# A nanobody on the strands and loops of a DUF7480 protein

The surface this nanobody covers is a patch of beta strands edged by loops, with hydrophobic side chains lying among charged and polar ones. It belongs to a DUF7480 domain-containing protein from Yersiniaceae.

Target sequence: MASNSGEGVCFHVPDSKNYQPSLIAINPRDTPPQRLSVVDAPDLTINNGMLCIPPGFYSFPSAGQFIVRYILTSPTDSESPRSVVAGIELSDGQIKNIPLSDAEITR

Starting nanobody: QLQLVESGGGLVQAGGSMRLSCAASGSIDFNTVGWHRQAPGKQRELVAAIVDGYIVIDDSVKGRFTISRDNTKNTVYLQMNSLKVEDTAVYYCARFNFGTGKGDSYWGQGTQVTVSS

Here is the predicted structure of the unmutated complex.
């Protein structure tokens, strides 16, 4: 579940433990797979169960639909990795979660 | 539960090459897969991934490592060239499930790669 705050666009991470992002992909919804922008080892952290994307990391426009994917790993043990895909829509200073197609989710 | 089985690790001299394989125990969509590695006492780190067709290679191995997949064999490969002692680690294959409301992703059990000088 995503929200917009002074820390940027934030995603709730339930039961975050010591997981941190090892990969994040932030792209406009219609971006073809061959043009995806993907960042490994992003300079982001999960604090208080929230993964926040500050404007300095990615500058979201005032309007548009985006697909955000991230992979979470535990830095110190072999616990299973976690992966999330979220669809979001920005408009008028607000953010909404939007449903994604099966192809957008499983790919 | 689906299992991922890494193979191809072992001992190799610095400057050498090695190819790792990761095979799924059942039918799987390998559209989002990757390799991580963990040296003793260090954090597990991403080495290479395929994310919905986009290839990501960590800067520390760019130009030396290549990731590929064969969907007909449900197998992903990591080709490692110009190996360095600092590449010594356990290499883990992972498949990432991005399903809504699920976070089910899996590590393989890992394969040891040891690069000697």

Each step makes one mutation in the baseline, the best design so far. All structures and outcomes come from computational prediction, and none is measured. Residues are numbered sequentially along each chain, without an antibody numbering scheme.

## CDR3 on the target's strands, and position 49 in CDR2

If the binder undergoes Phe96Trp, its complex with the target is predicted to form less readily. Phe96, in CDR3, rests against the target's Ile71 and Pro81. Tryptophan yields no reliable pose, perhaps because its double ring is too large for that spot.

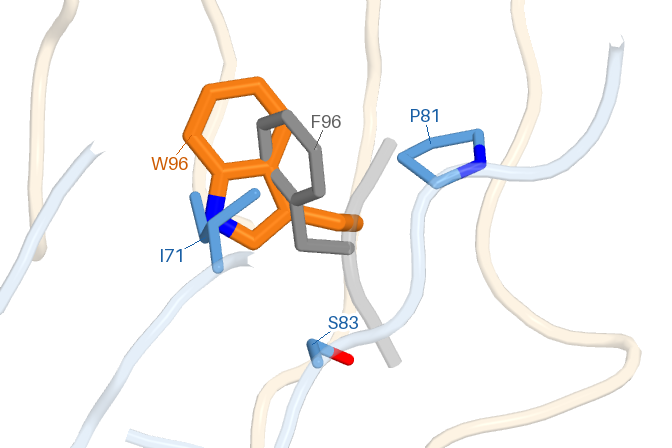
Phe96Trp near target Ile71, Pro81 and Ser83, with the old side chain gray, the new one orange and target residues blue. Only one of the repeated predictions is pictured each time, with dashes for its possible hydrogen bonds; a bond that most other predictions lack is treated as absent in the text.

Carrying Ser105Ala, the binder is impaired in predicted binding. Ser105, also in CDR3, touches target Pro81 and hydrogen-bonds to target Ser83. Alanine lacks the hydroxyl, which may be why the binder's placement becomes uncertain.

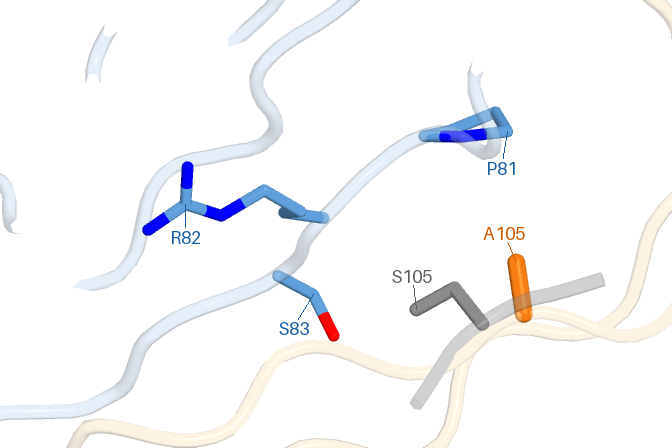
Ser105Ala beside target Pro81, Arg82 and Ser83.

In the presence of Ala49Trp, modelled binding appears greatly diminished. Ala49 in CDR2 has no consistent contact with the target, and the variant has no dependable pose, so contacts do not explain the loss.

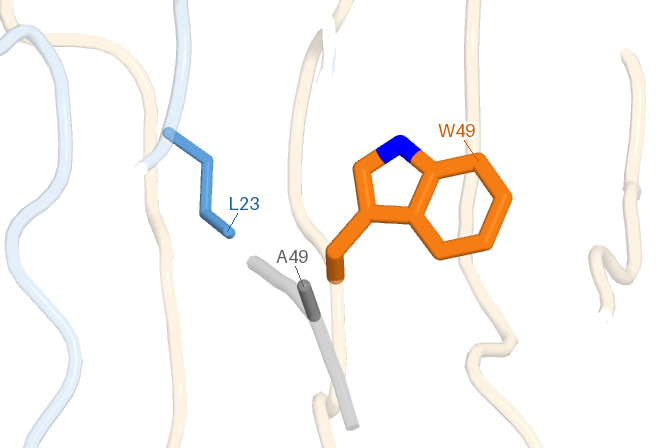
Ala49Trp with target Leu23.

Computed for Ser105Asn: much weaker binding. Asparagine can form hydrogen bonds, yet no clear arrangement replaces serine's contacts with target Pro81 and Ser83. Polarity alone seems insufficient here.

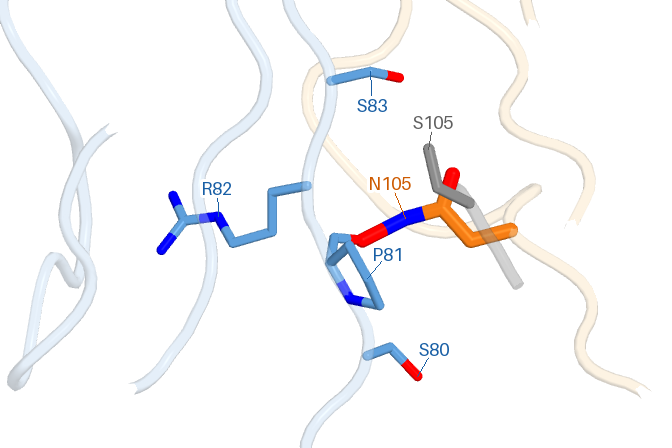
Ser105Asn beside target Ser80 through Ser83.

Ser105Leu is worth a look, because it sharply impairs predicted binding. Leucine removes the hydroxyl and adds bulk next to target Pro81. The complex is left poorly defined, plausibly through crowding.

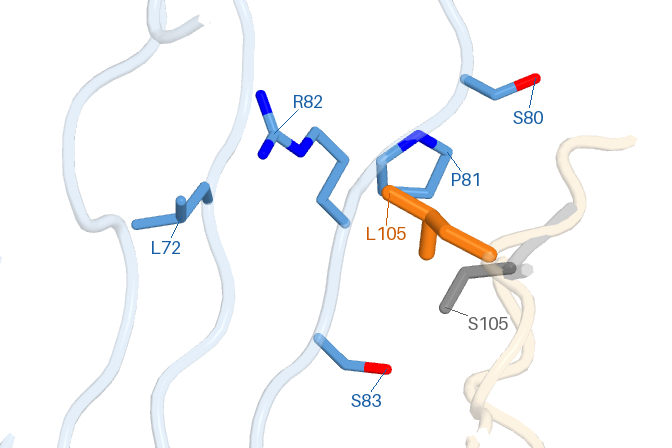
Ser105Leu laid onto the baseline pose, with target Leu72 and Ser80 through Ser83.

If the binder takes on Ser105Gly, the complex is expected to form less readily. Glycine offers no side chain to target Pro81 or Ser83 and makes the backbone more flexible. Either could account for the unsettled docking.

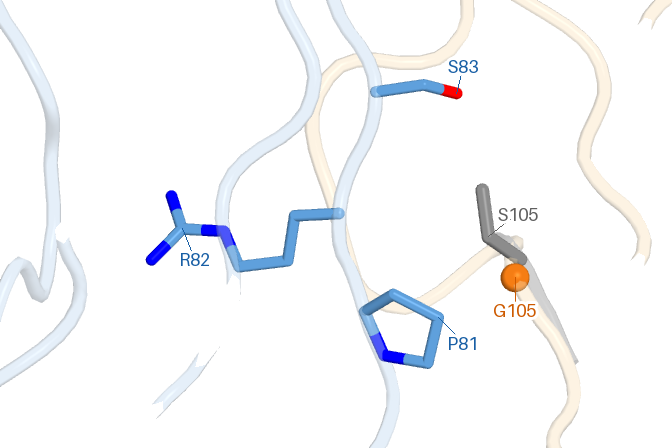
Ser105Gly next to target Pro81, Arg82 and Ser83.

Carrying Ala49Gly, the binder falls far below the baseline in predicted binding. Again there is no steady contact to lose and no trustworthy pose to inspect. Since both enlarging and removing this side chain hurt, alanine may support the nanobody's own structure.

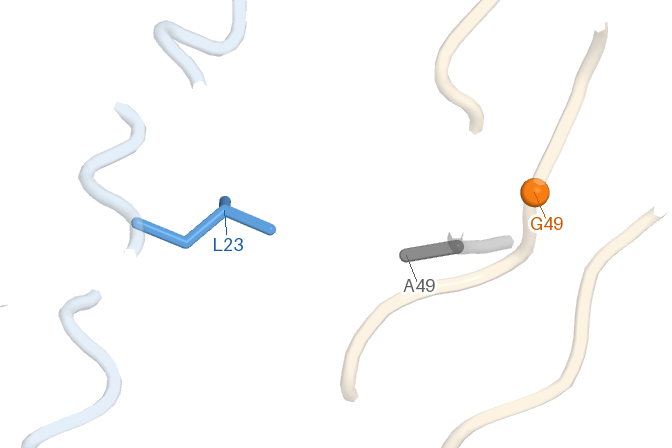
Ala49Gly with target Leu23.

With Phe96Ile present, computed binding appears much diminished. Isoleucine is still hydrophobic, but the binder no longer has a well-defined position. A branched side chain probably cannot reproduce the fit of a flat ring against target Ile71 and Pro81.

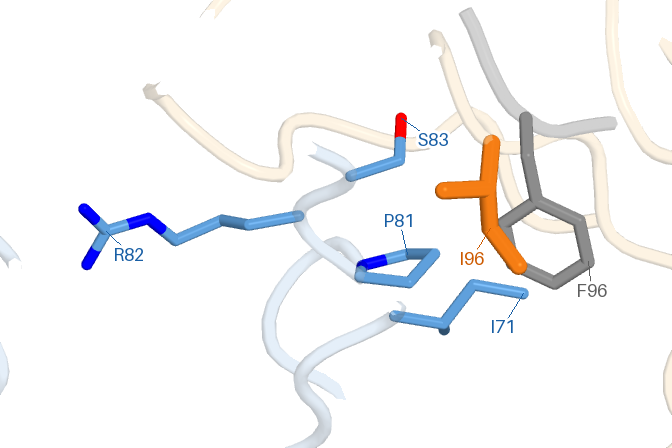
Phe96Ile laid onto the baseline pose, with target Ile71, Pro81, Arg82 and Ser83.

## CDR3 around the target's Ser83 and Ile71

Computed for Gly103Ser: weaker binding. Gly103 in CDR3 makes no lasting target contact, and the serine variant cannot be placed reliably, so the cause is unclear. The loop may need a backbone shape that glycine adopts more easily.

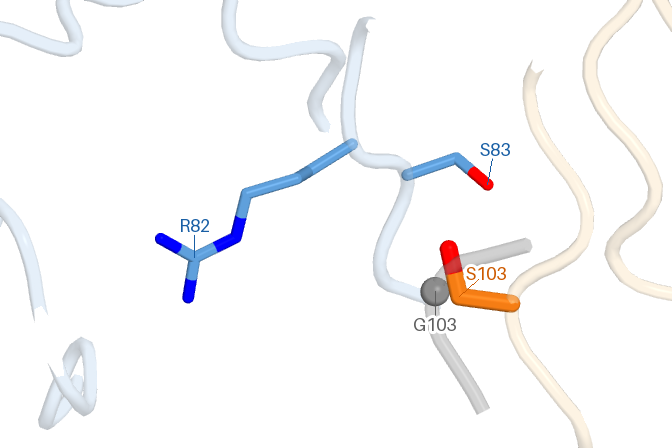
Gly103Ser near target Arg82 and Ser83.

Lys102Gln is worth a look, because it leaves predicted binding about where it was. This CDR3 lysine has no regular partner on the target, and glutamine only grazes target Ser83. Binder Gly103 gains a backbone-to-backbone hydrogen bond with that serine, while the backbone of binder Asn97 loses its bond to it. The changes may cancel, and the baseline keeps lysine.

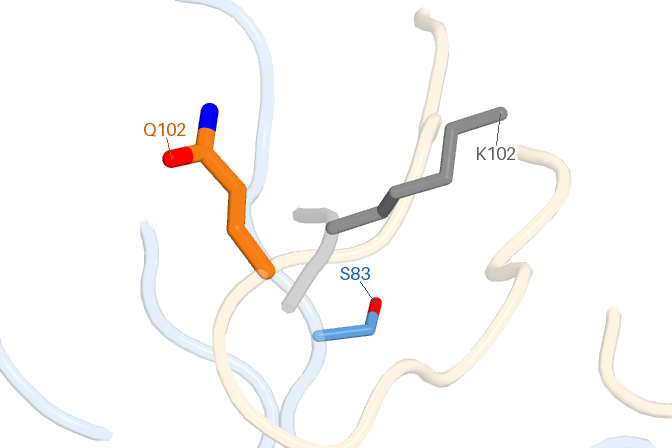
Lys102Gln with target Ser83.

If the binder undergoes Ser105Ile, the complex is predicted to form far less readily. Serine's contacts with target Pro81 and Ser83 give way to an uncertain pose. Like asparagine and leucine, isoleucine costs more than alanine or glycine, suggesting a tight space that also rewards a hydroxyl.

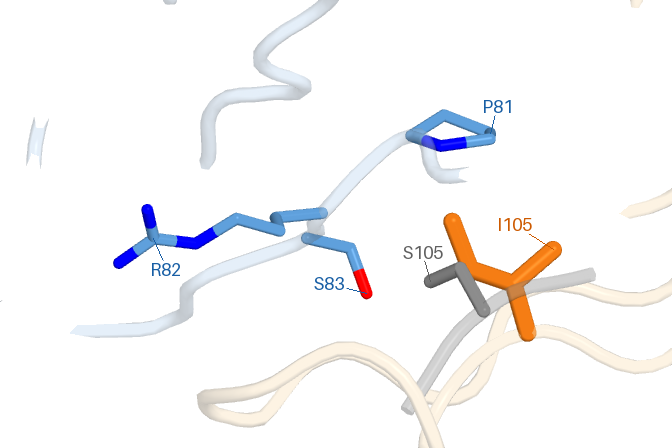
Ser105Ile beside target Pro81, Arg82 and Ser83.

Carrying Phe96Tyr, the binder is improved in predicted binding, and this variant becomes the baseline. Tyrosine keeps the ring against target Ile71 and Pro81. Elsewhere, binder Thr32 gains a hydrogen bond to the backbone of target Arg107, and binder Asn97 loses its backbone bond to target Ser83. Preserving the ring's shape probably matters, but the added hydroxyl has no evident target partner, so the gain is only partly explained.

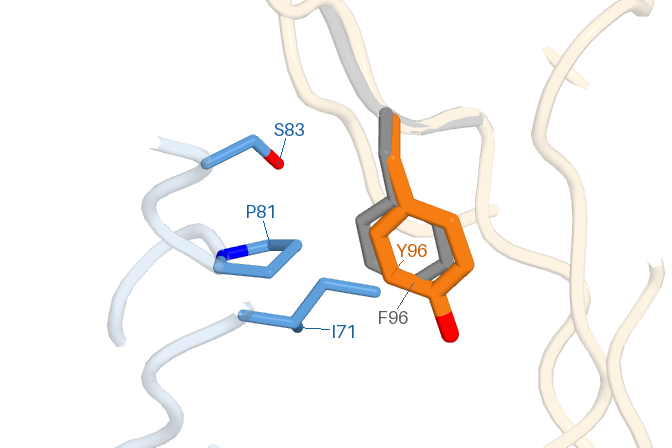
Phe96Tyr near target Ile71, Pro81 and Ser83.

## CDR2 and CDR1 beside charged target residues

In the presence of Val56Tyr, modelled binding appears greatly diminished. Val56 in CDR2 nestles against target Val38 and Asp40. With tyrosine no convincing pose emerges, and the much larger side chain may simply not fit.

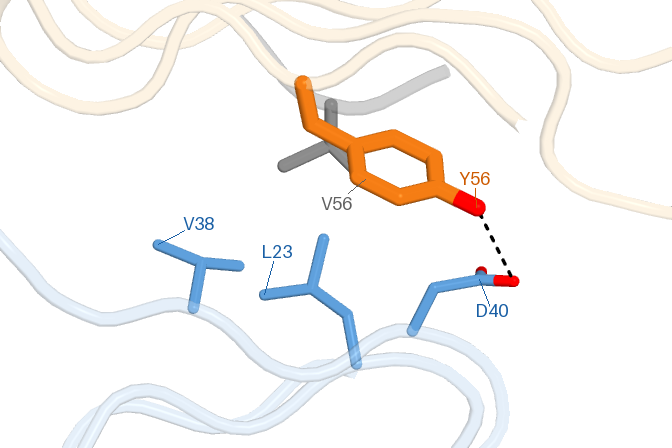
Val56Tyr with target Leu23, Val38 and Asp40.

Computed for Thr32Phe: much tighter binding. This CDR1 position gives up its hydrogen bond to the backbone of target Arg107 and instead lies against target Arg69 and Thr106. Binder Asp52 also loses its packing against Arg107. An aromatic face suits arginine's flat, charged group, and the broader contact likely outweighs those losses. Phe32 joins Tyr96 in the baseline.

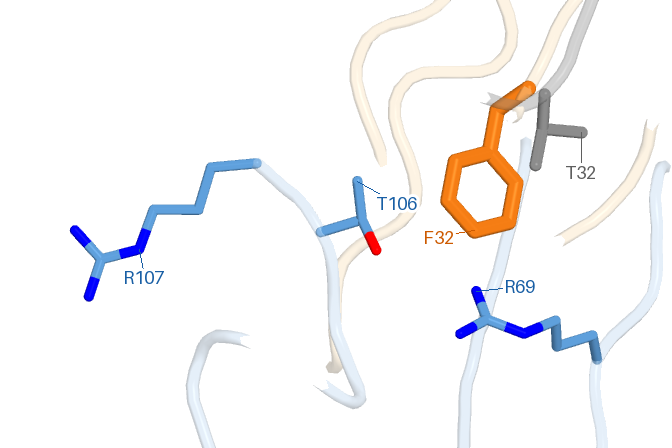
Thr32Phe among target Arg69, Thr106 and Arg107.

Asp58Tyr is worth a look, because it severely impairs predicted binding. Asp58 in CDR2 sits near target Asp40, so removing its negative charge might seem helpful. But tyrosine merely brushes target Asp40 and Ala41, and binder Asp59 now approaches Asp40, recreating the like-charge pairing. Binder Ser105 gains a hydrogen bond to the backbone of target Pro81, while framework Trp107 loses contact with target Thr73. The binder may be shifting into a poorer overall fit.

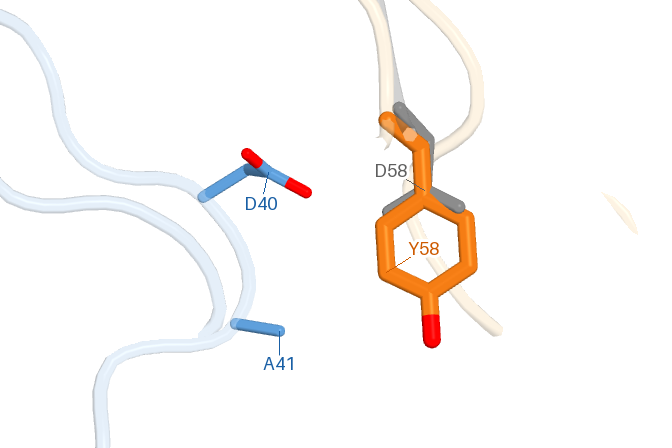
Asp58Tyr near target Asp40 and Ala41.

## CDR3 at positions 102 and 96

If the binder undergoes Lys102Arg, the complex is expected to form far more readily. In the current baseline, lysine only skims target Arg82, Ser83 and Val84. Arginine forms a salt bridge with target Asp15 and hydrogen-bonds through its backbone to target Arg82, despite their like charges.

Nearby, binder Gly103 and Ser105 gain backbone-to-backbone bonds with target Ser83 and Pro81, respectively, and binder Trp107 meets target Ser80. Since lysine and glutamine performed alike earlier, arginine's reach and forked tip probably matter beyond charge alone. Arg102 is carried forward.

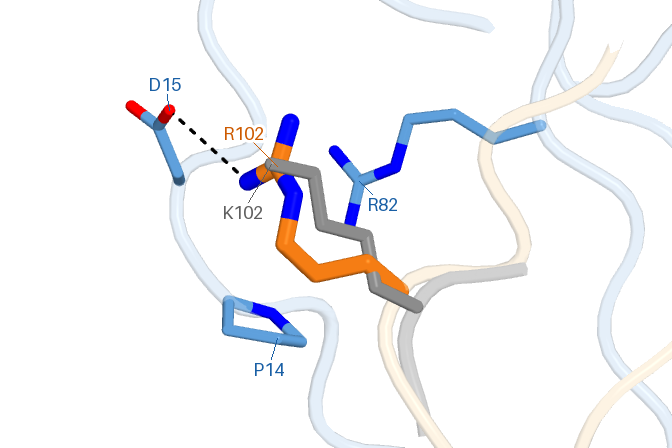
Lys102Arg with target Pro14, Asp15 and Arg82.

Carrying Tyr96Asp, the binder is heavily impaired in predicted binding, so the baseline keeps tyrosine. The ring that leans on target Ile71 becomes a short, charged group, and the pose is no longer clear. Burying a carboxylate against that hydrophobic surface is likely costly.

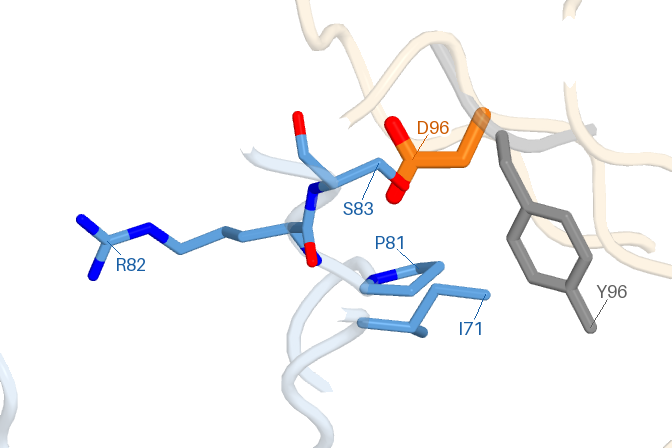
Tyr96Asp laid onto the baseline pose, with target Ile71, Pro81, Arg82 and Ser83.

## The whole interface

The best design in the series combines Phe96Tyr, Thr32Phe and Lys102Arg. Its predicted binding is far better than that of the start, and its interface is modelled with confidence.

Final nanobody: QLQLVESGGGLVQAGGSMRLSCAASGSIDFNFVGWHRQAPGKQRELVAAIVDGYIVIDDSVKGRFTISRDNTKNTVYLQMNSLKVEDTAVYYCARYNFGTGRGDSYWGQGTQVTVSS

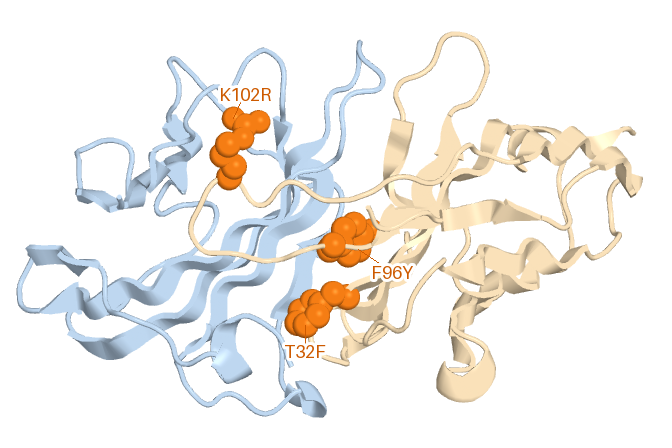
The final complex, with the target pale blue, the binder pale orange and the side chains that differ from the start as orange spheres.

The predictions favor a binder whose CDR3 runs along target Pro81 to Val85, pairing backbones through Gly99, Gly103 and Ser105. Around that pairing, binder Phe98 covers target Arg69, Ile71 and Ser83 to Val85, framework Trp107 covers target Thr73, Ser80 and Pro81, and binder Asp52 forms a salt bridge with target Arg107. Those three binder residues were never varied, so the case for them rests on contacts alone.

Among the tested positions, the predictions favor phenylalanine at 32 against target Arg69 and Thr106, arginine at 102 to reach target Asp15, and a single aromatic ring at 96, preferably tyrosine, against target Ile71. They also favor keeping Ala49, Val56, Gly103 and Ser105 as the compact residues they are, and prefer aspartate to tyrosine at 58 despite the neighboring negative charge. They argue against added bulk at 49, 56 or 105, against trimming 49 or 105, and against a double ring, a branched chain or an acid at 96.